# A nanobody against a bacterial DNA topoisomerase type IA zinc finger domain-containing protein

Target sequence: MRKTEFCNHYQAMSDHDECKIGVPYEKFIGLSYDQRPCFLRGCGPAPGGCEHQIFPTPDEIAIREAEMNKRYERMGKARKSIEFHLGGPWKRGTPGASGSIPCPNCDGTLRFSRAGYNGHIHAGCTTPNCCAWME

Starting nanobody, numbered sequentially along the chain: EVQLVESGGGLVQTGGSLRLSCTASGSISGINSIGWYRQVPGTQYELVAGITRGGRILYEDSVKGRFTISRDNAKNTLYLQMNSLKPEDTGMYYCAGYRAARGGFSWGQGTQVTVSS

The two are predicted to dock like this:
């Protein structure tokens, strides 16, 4: 999968994208995604770019990726612990359950629920910024 | 309410063996999973070995092949046989069980295991 880097001013919203410092969207009408100065994909931004563009350095990208991977790893360990204590993966007919178990990522408490209807897990650790998710 | 009481900890030399026991007081019906956790101070509780009501067993990777968990349901007792002990196995070992009906985790008081070189 091709990696796309974004200018530090780029912000994705739920129903649109915008520039945090207010460069108007109209300036980029008619450009493909890869041609806009807000995105860096292989060939770099379009000629004539944006005077305000700032892209993360390779080191900043690596840090962000490591943080994302660490977050996923923490979630995965927590999810596996919940599944073990609940007797295994959810399957149709399994009753809903909720409770608390030791967090596998820190010395805190992992609070959770697993829905009986679909097996979706909502979980969070009592330690701030440790792990939390909803499925 | 179920109380869990551990025994069998102590001081042992590298390469030695210990057998931990955990006896449940009261009814064990409703305990979905029970196991042994260990803690090095200042770190997370590590699930060393666990067994579910249905017999599914889990071991932490570093103890596989050296530790064996077993359960005697008639005696309400959980065992952890620890062989080929290493200094890295030193820690406080807790018997703990999860009860889905109560939504909670019951802990024993812990038993110290110290492995000297």
């Amino acid at each position: 999968m091709r990696k796309t880097e974004f200018c530090n001013h780029y912000q994705a919203m739920s129903d649109h994208d915008e520039c945090k410092i207010g460069v108007p969207y109209e300036k980029f009408i008619g450009l493909s995604y890869d041609q806009r100065p807000c995105f860096l994909r292989g060939c770099g931004p379009a000629p004539g770019g944006c005077e305000h563009q700032i892209f993360p350095t390779p080191d900043e990208i690596a840090i962000r990726e490591a943080e994302m991977n660490k977050r996923y790893e923490r979630m995965g360990k927590a999810r596996k612990s919940i599944e073990f204590h609940l007797g295994g993966p959810w399957k149709r007919g399994t009753p809903g359950a909720s409770g608390s178990i030791p967090c596998p990522n820190c010395d805190g408490t992992l609070r959770f629920s697993r829905a009986g209807y679909n097996g979706h897990i909502h979980a969070g650790c009592t330690t701030p910024n440790c792990c939390a998710w909803m499925e | 309410e179920v109380q869990l009481v551990e025994s069998g900890g102590g001081l042992v030399q590298t390469g030695g063996s210990l057998r931990l026991s955990c006896t449940a007081s009261g009814s064990i019906s409703g305990i979905n999973s029970i196991g042994w956790y260990r803690q090095v101070p200042g770190t997370q509780y590590e699930l060393v070995a666990g067994i579910t009501r249905g017999g599914r067993i889990l071991y932490e990777d570093s103890v596989k092949g050296r530790f064996t968990i077993s359960r005697d349901n008639a005696k309400n007792t959980l065992y952890l046989q620890m062989n080929s002990l290493k200094p890295e196995d030193t820690g406080m070992y807790y018997c703990a069980g999860y009860r889905a009906a109560r939504g909670g985790f019951s802990w024993g008081q812990g038993t110290q295991v110290t492995v000297s070189s």

Every structure and binding effect described here was predicted by computation rather than measured.

## CDR2 and CDR3 around target Phe84 and His85

Round 1 changed the binder's Leu58 to Met and Phe105 to Asn. With both in place, the binder was predicted to bind far worse than the starting design, which remained the parent sequence. Leu58 in CDR2 had rested on target Phe84, and Phe105 in CDR3 on target His85, Ile101 and Pro102. The variant could not be placed reliably on the target. A small polar Asn may cover that largely nonpolar patch poorly, but neither replacement was tested alone.

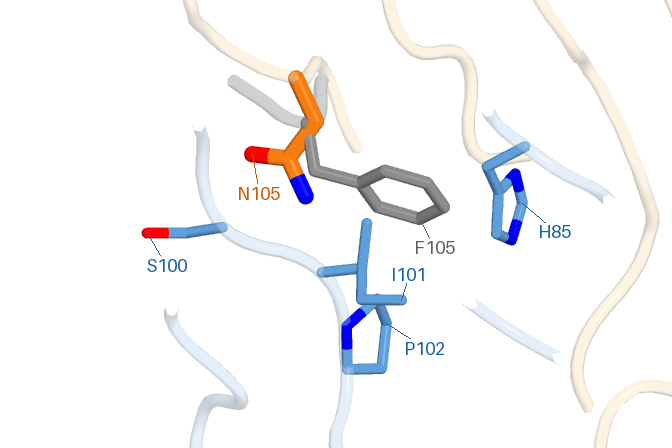
Phe105 to Asn, overlaid on the parent's pose by target His85, Ile101 and Pro102, with the old side chain gray, the new one orange and target residues blue. These views use one predicted model apiece and draw its polar contacts as dashes; the text follows the consensus of the predictions, so the two can differ.

Round 2 combined Gly50 to Trp, Ile51 to Leu, Tyr98 to Met and Gly103 to Lys, which made for a far worse predicted binder. Gly50 and Ile51 had only grazed target Phe84. Tyr98 had lain against target His85, Leu86, Ile101 and Phe112 and hydrogen-bonded to the backbone of target Ser98, while Gly103 shared a backbone hydrogen bond with target Ser100. No dependable complex emerged, perhaps because of the lost ring or the bulk added at two glycines.

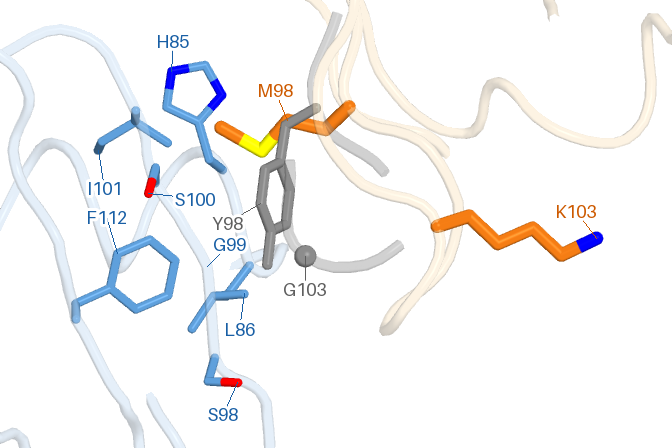
Tyr98 to Met and Gly103 to Lys, overlaid on the parent's pose by target His85, Ser100, Ile101 and Phe112.

In round 3, the computed effect of Arg56 to Thr on binding was strongly unfavorable. Arg56 in CDR2 had merely brushed target Phe84 and Gly87, yet the variant had no clear binding mode. Such light contacts did not explain the loss.

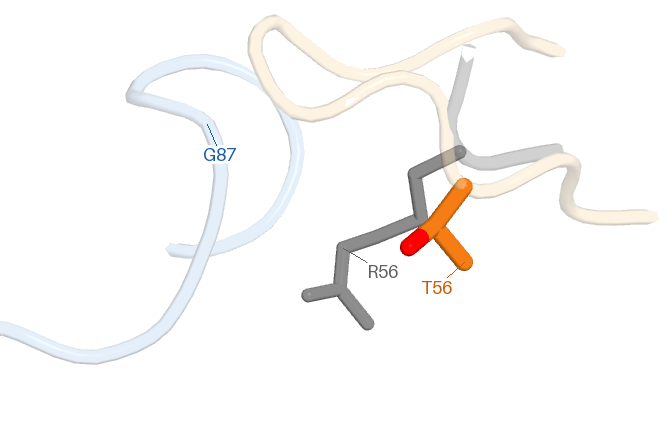
Arg56 to Thr, overlaid on the parent's pose by target Gly87.

Round 4 tried Gly50 to Phe, and the predicted outcome was a large loss of affinity. Gly50 had sat just within reach of target Phe84, and the variant's placement was uncertain. There was probably no room for a ring here, which would also fit the Trp in round 2.

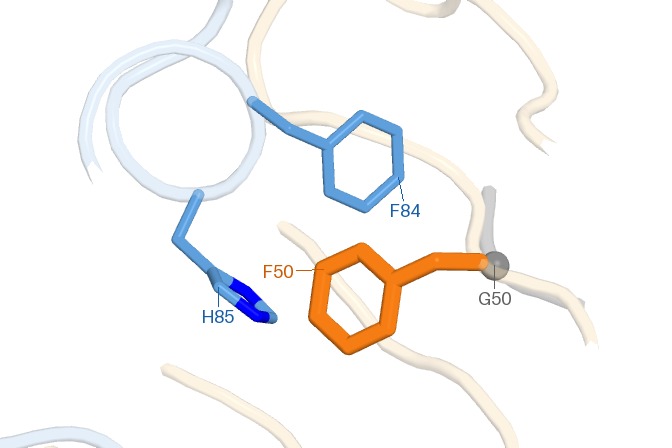
Gly50 to Phe, overlaid on the parent's pose by target Phe84 and His85.

## CDR1 and CDR2 at the end of the target helix

The round 5 variant, Ser33 to Phe with Thr52 to Asn, was a stronger predicted binder than the parent sequence and took its place. In CDR1, Ser33 had touched and hydrogen-bonded to target His85. Phe33 gave up that bond but lay against both target Phe84 and His85, plausibly a good match of ring to rings. Asn52 kept Thr's contact with target Phe84 and also reached Gly87.

Elsewhere, binder Asn32 gained contact with target Leu86 and a hydrogen bond to its backbone, binder Gln44 met target Asp107, and binder Leu47 came off target Phe84. The improvement could not be assigned to either replacement alone.

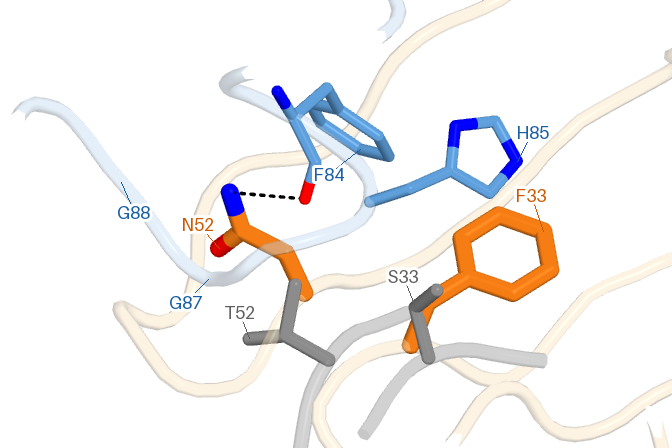
Thr52 to Asn and Ser33 to Phe, with target Phe84, His85, Gly87 and Gly88.

With Leu58 to Gly in place in round 6, the binder was expected to bind far worse than the new parent sequence. No trustworthy pose was found. Glycine removed a side chain that had leaned on target Phe84, suggesting that nonpolar cover for this ring mattered.

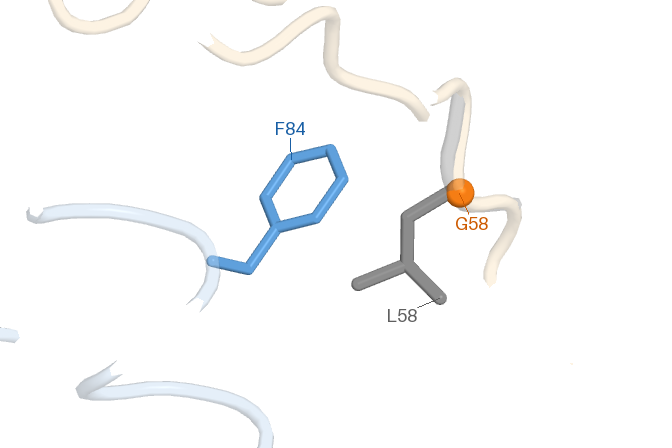
Leu58 to Gly, overlaid on the parent's pose by target Phe84.

In round 7, Arg53 to Ser made for a better predicted binder and was carried forward. Arg53 in CDR2 had skimmed target Gly87, and Ser53 skimmed both Leu86 and Gly87. A short, neutral side chain may sit more easily at the end of the helix, though the contacts changed too little to establish a reason.

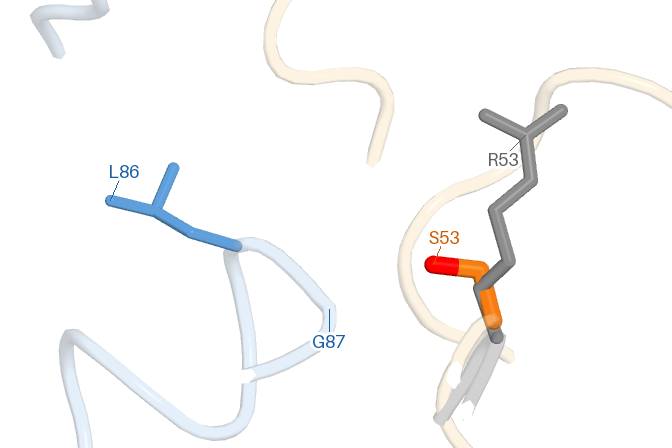
Arg53 to Ser, with target Leu86 and Gly87.

## CDR3 along the target strand, and the CDR2 edge

Round 8 brought together Phe33 to Met, Ala100 to Asp, Gly103 to Tyr and Phe105 to Pro, with a strongly unfavorable modelled effect on binding. The variant, which found no settled position, lacked the rings that had covered target Phe84, His85, Ile101 and Pro102. Binder Ala100 and Gly103 had made only glancing contacts, mostly along the target strand from Ala97 to Ser100. Lost packing, a new charge, added bulk or proline's rigid backbone could each have contributed.

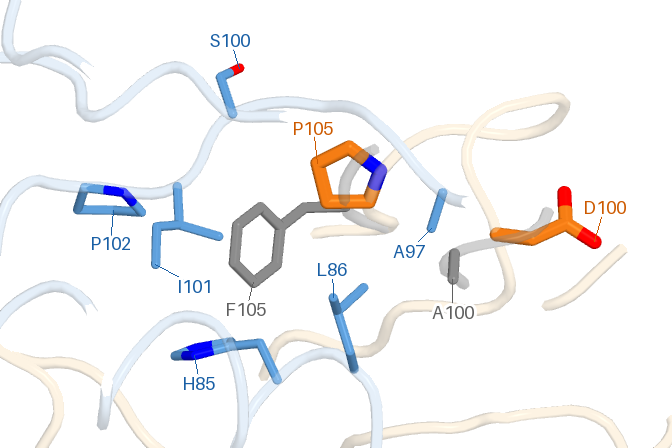
Phe105 to Pro and Ala100 to Asp, overlaid on the parent's pose by target His85, Leu86, Ala97 and Pro102.

Round 9 returned to Arg56 to Thr, and the predicted outcome was essentially no change in affinity, so the parent sequence stood. Thr56 settled against target Phe84, which Arg had hardly reached, and binder Leu47 regained its contact with that ring. The contrast with round 3 suggested that this replacement's effect depended on the surrounding sequence.

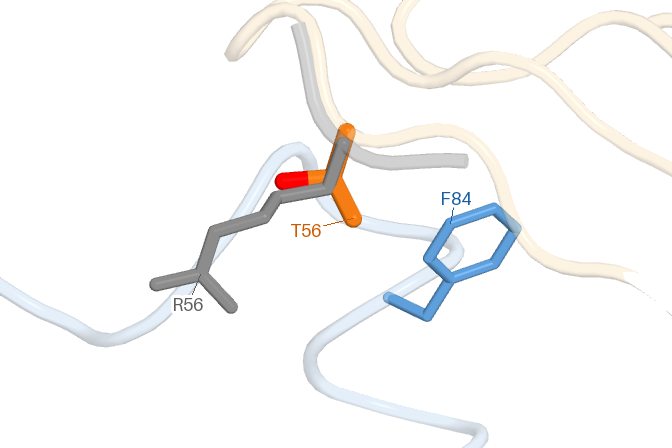
Arg56 to Thr, with target Phe84.

The round 10 variant, Gly54 to Ala with Phe105 to Trp, was computed to be a much weaker binder than the parent sequence. Gly54 in CDR2 had formed a backbone-to-backbone hydrogen bond with target Gly87, and Phe105 had covered target His85, Ile101 and Pro102. The new complex was poorly defined. Ala may have disturbed a turn suited to glycine, or Trp may have been too large.

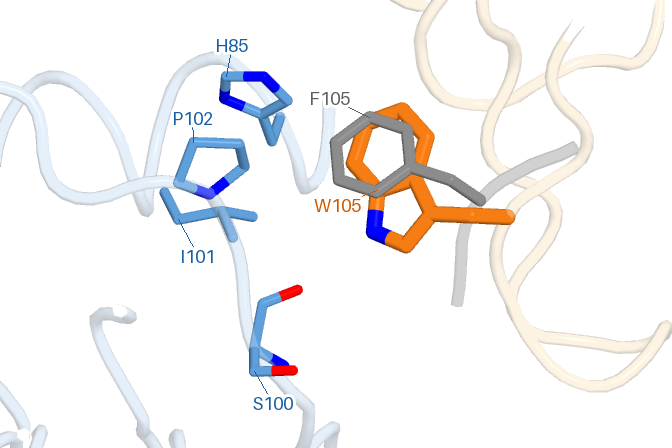
Phe105 to Trp, overlaid on the parent's pose by target His85, Ile101 and Pro102.

With Gly50 to Leu and Gly54 to Val in round 11, the binder was predicted to bind far worse. Branched side chains now occupied the spot beside target Phe84 and the position that had bonded to target Gly87, and no reliable pose resulted. This fitted a preference for glycine at either site without separating the two.

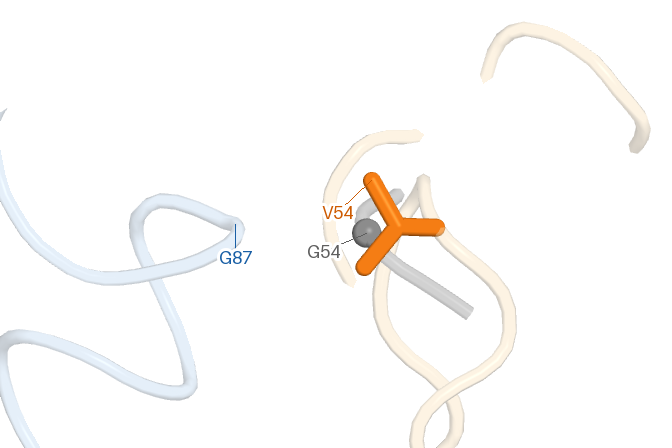
Gly54 to Val, overlaid on the parent's pose by target Gly87.

In round 12, Phe105 to Leu made for a better modelled binder and entered the parent sequence. Of Phe's contacts with target His85, Ile101 and Pro102, Leu kept only Pro102. However, binder Tyr98 regained packing against target Leu86 and Phe112, and binder Gly103 recovered its backbone hydrogen bond with target Ser100. A smaller but still nonpolar side chain may have let the rest of CDR3 lie closer to the target.

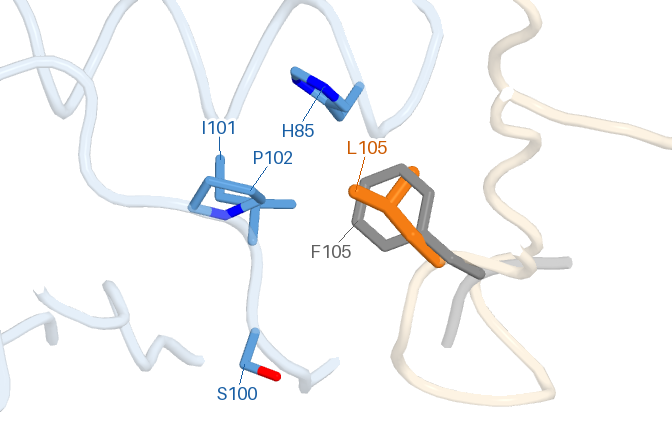
Phe105 to Leu, with target His85, Ser100, Ile101 and Pro102.

Round 13 combined Ile31 to Leu, Arg56 to Thr, Tyr98 to Phe and Gly104 to Gln. The predicted effect on binding was favorable, and all four were carried forward. Phe98, lacking Tyr's hydroxyl, stayed on target His85, Ile101 and Phe112 but left Leu86. As in round 9, binder Thr56 and Leu47 closed onto target Phe84, and binder Leu105 now also reached target Ile101.

Both before and after, binder position 31 had no lasting target contact and position 104 only brushed target Ser100. Snugger nonpolar packing was a possible cause of the gain, but no single replacement could be credited.

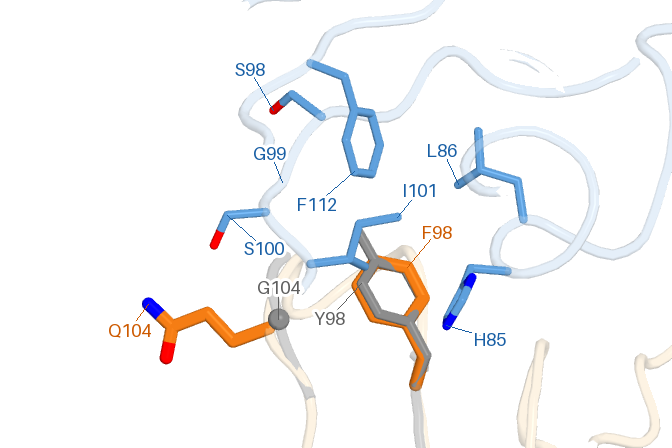
Tyr98 to Phe and Gly104 to Gln, with target His85, Leu86, Ser100, Ile101 and Phe112.

## Loop positions facing the target backbone

Round 14 tried Ser53 to Phe, and the predicted affinity was about the same, so Ser stayed. Ser had lightly touched target Leu86 and Gly87, and the ring only skimmed Gly87. The position appeared to tolerate bulk, so size alone was unlikely to explain round 7. Removing Arg's charge fitted both results better.

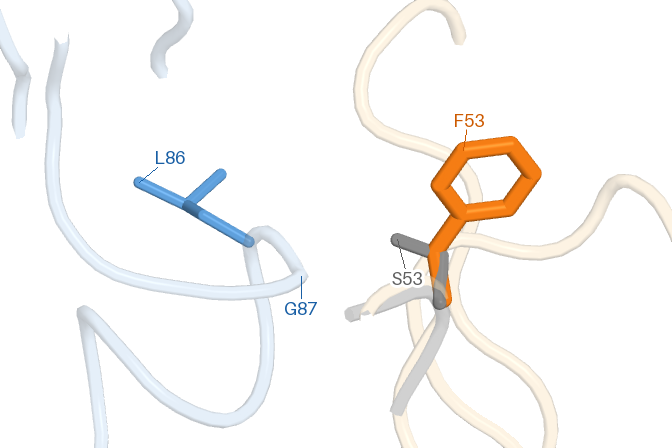
Ser53 to Phe, with target Leu86 and Gly87.

The Gly103 to Thr variant of round 15, set against the parent sequence, was a far weaker predicted binder. The backbone hydrogen bond with target Ser100 disappeared, and Thr103 made no consistent target contact. The binder shifted, losing its hydrogen bonds from Asn32 to target Leu86 and from Gly54 to target Gly87, along with Asn32's packing. A branched side chain probably kept CDR3 from pairing with the target strand.

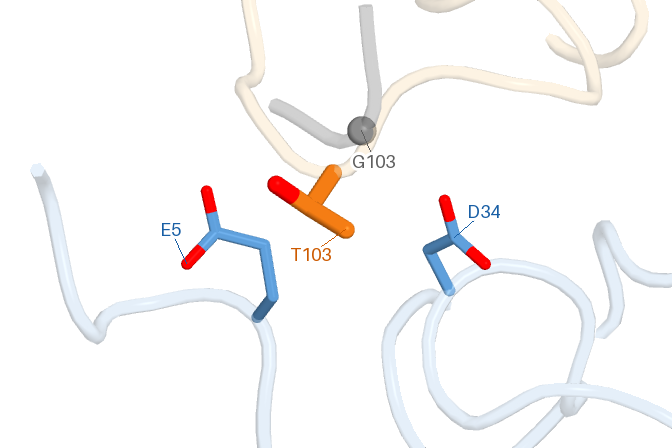
Gly103 to Thr, with the parent overlaid on the variant's pose by target Glu5 and Asp34.

Round 16 changed Asn52 to Val, Ser53 to Thr, Gly54 to Ala and Ile57 to Trp, and with these in place the binder was expected to bind far worse. In the parent sequence, Asn52 lay against target Phe84 and Gly87 and hydrogen-bonded to the Phe84 backbone, while Gly54 bonded to target Gly87. Binder Ser53 and Ile57 made only marginal contacts. The variant could not be positioned with confidence, possibly because both hydrogen bonds were disturbed.

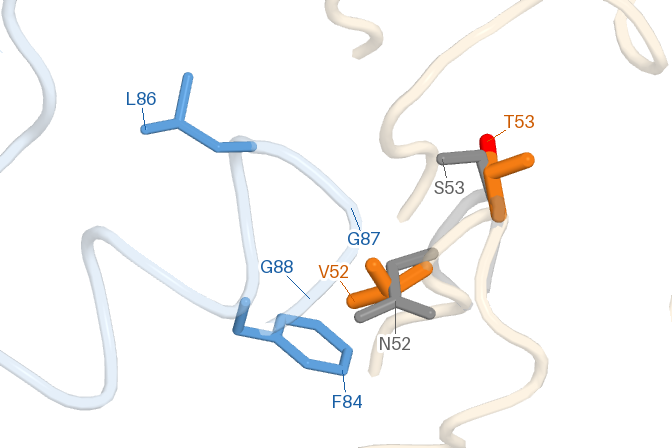
Asn52 to Val and Ser53 to Thr, overlaid on the parent's pose by target Phe84, Leu86 and Gly87.

Round 17 tried Asn52 to Leu alone, and the predicted outcome was a large loss of affinity. No convincing complex formed. Leu is close to Asn in size, but its side chain cannot hydrogen-bond to the backbone of target Phe84. Together with the workable Thr of the starting design and the Val of round 16, this suggested a need for a compact polar residue.

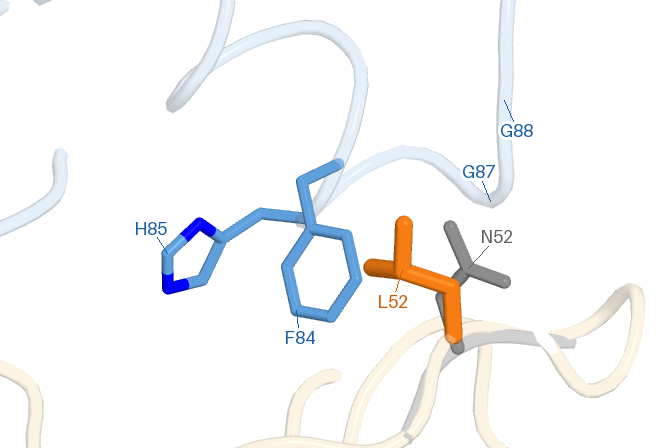
Asn52 to Leu, overlaid on the parent's pose by target Phe84, His85 and Gly87.

## The whole interface

The best design came from round 13. It had a confidently modelled interface and was predicted to bind far better than the start. It carried Ile31 to Leu, Ser33 to Phe, Thr52 to Asn, Arg53 to Ser, Arg56 to Thr, Tyr98 to Phe, Gly104 to Gln and Phe105 to Leu.

Final sequence: EVQLVESGGGLVQTGGSLRLSCTASGSISGLNFIGWYRQVPGTQYELVAGINSGGTILYEDSVKGRFTISRDNAKNTLYLQMNSLKPEDTGMYYCAGFRAARGQLSWGQGTQVTVSS

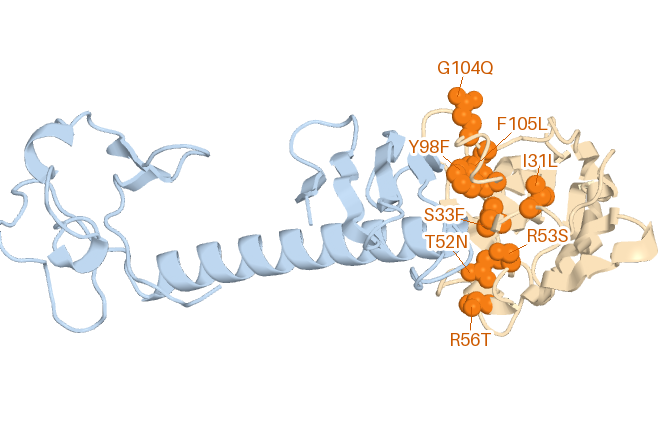
The whole final complex, with the target pale blue, the binder pale orange and side chains that differ from the start as orange spheres.

The predictions favored a binder that covered two largely nonpolar patches. On the target helix, Phe84 was surrounded by binder Phe33, Leu47, Asn52, Thr56 and Leu58, while target His85 met binder Phe33, Phe98 and a hydrogen bond from Tyr37. On the target strands, Ile101, Pro102 and Phe112 suited an aromatic ring at binder position 98 and Leu rather than Phe at 105. Framework Tyr37, Tyr45 and Trp107 also lay on target Pro102, and Gln44 reached target Cys106 and Asp107, though none of these was varied.

The predictions also favored hydrogen bonds to the target backbone from binder Asn32, Asn52, Gly54 and Gly103, and an uncharged residue at 53. They disfavored bulk at binder positions 50 and 103, a nonpolar residue at 52 and removal of the Leu58 side chain. Replacing Gly54, or putting Asn, Pro or Trp at 105, also looked unfavorable, although those changes were only seen alongside others.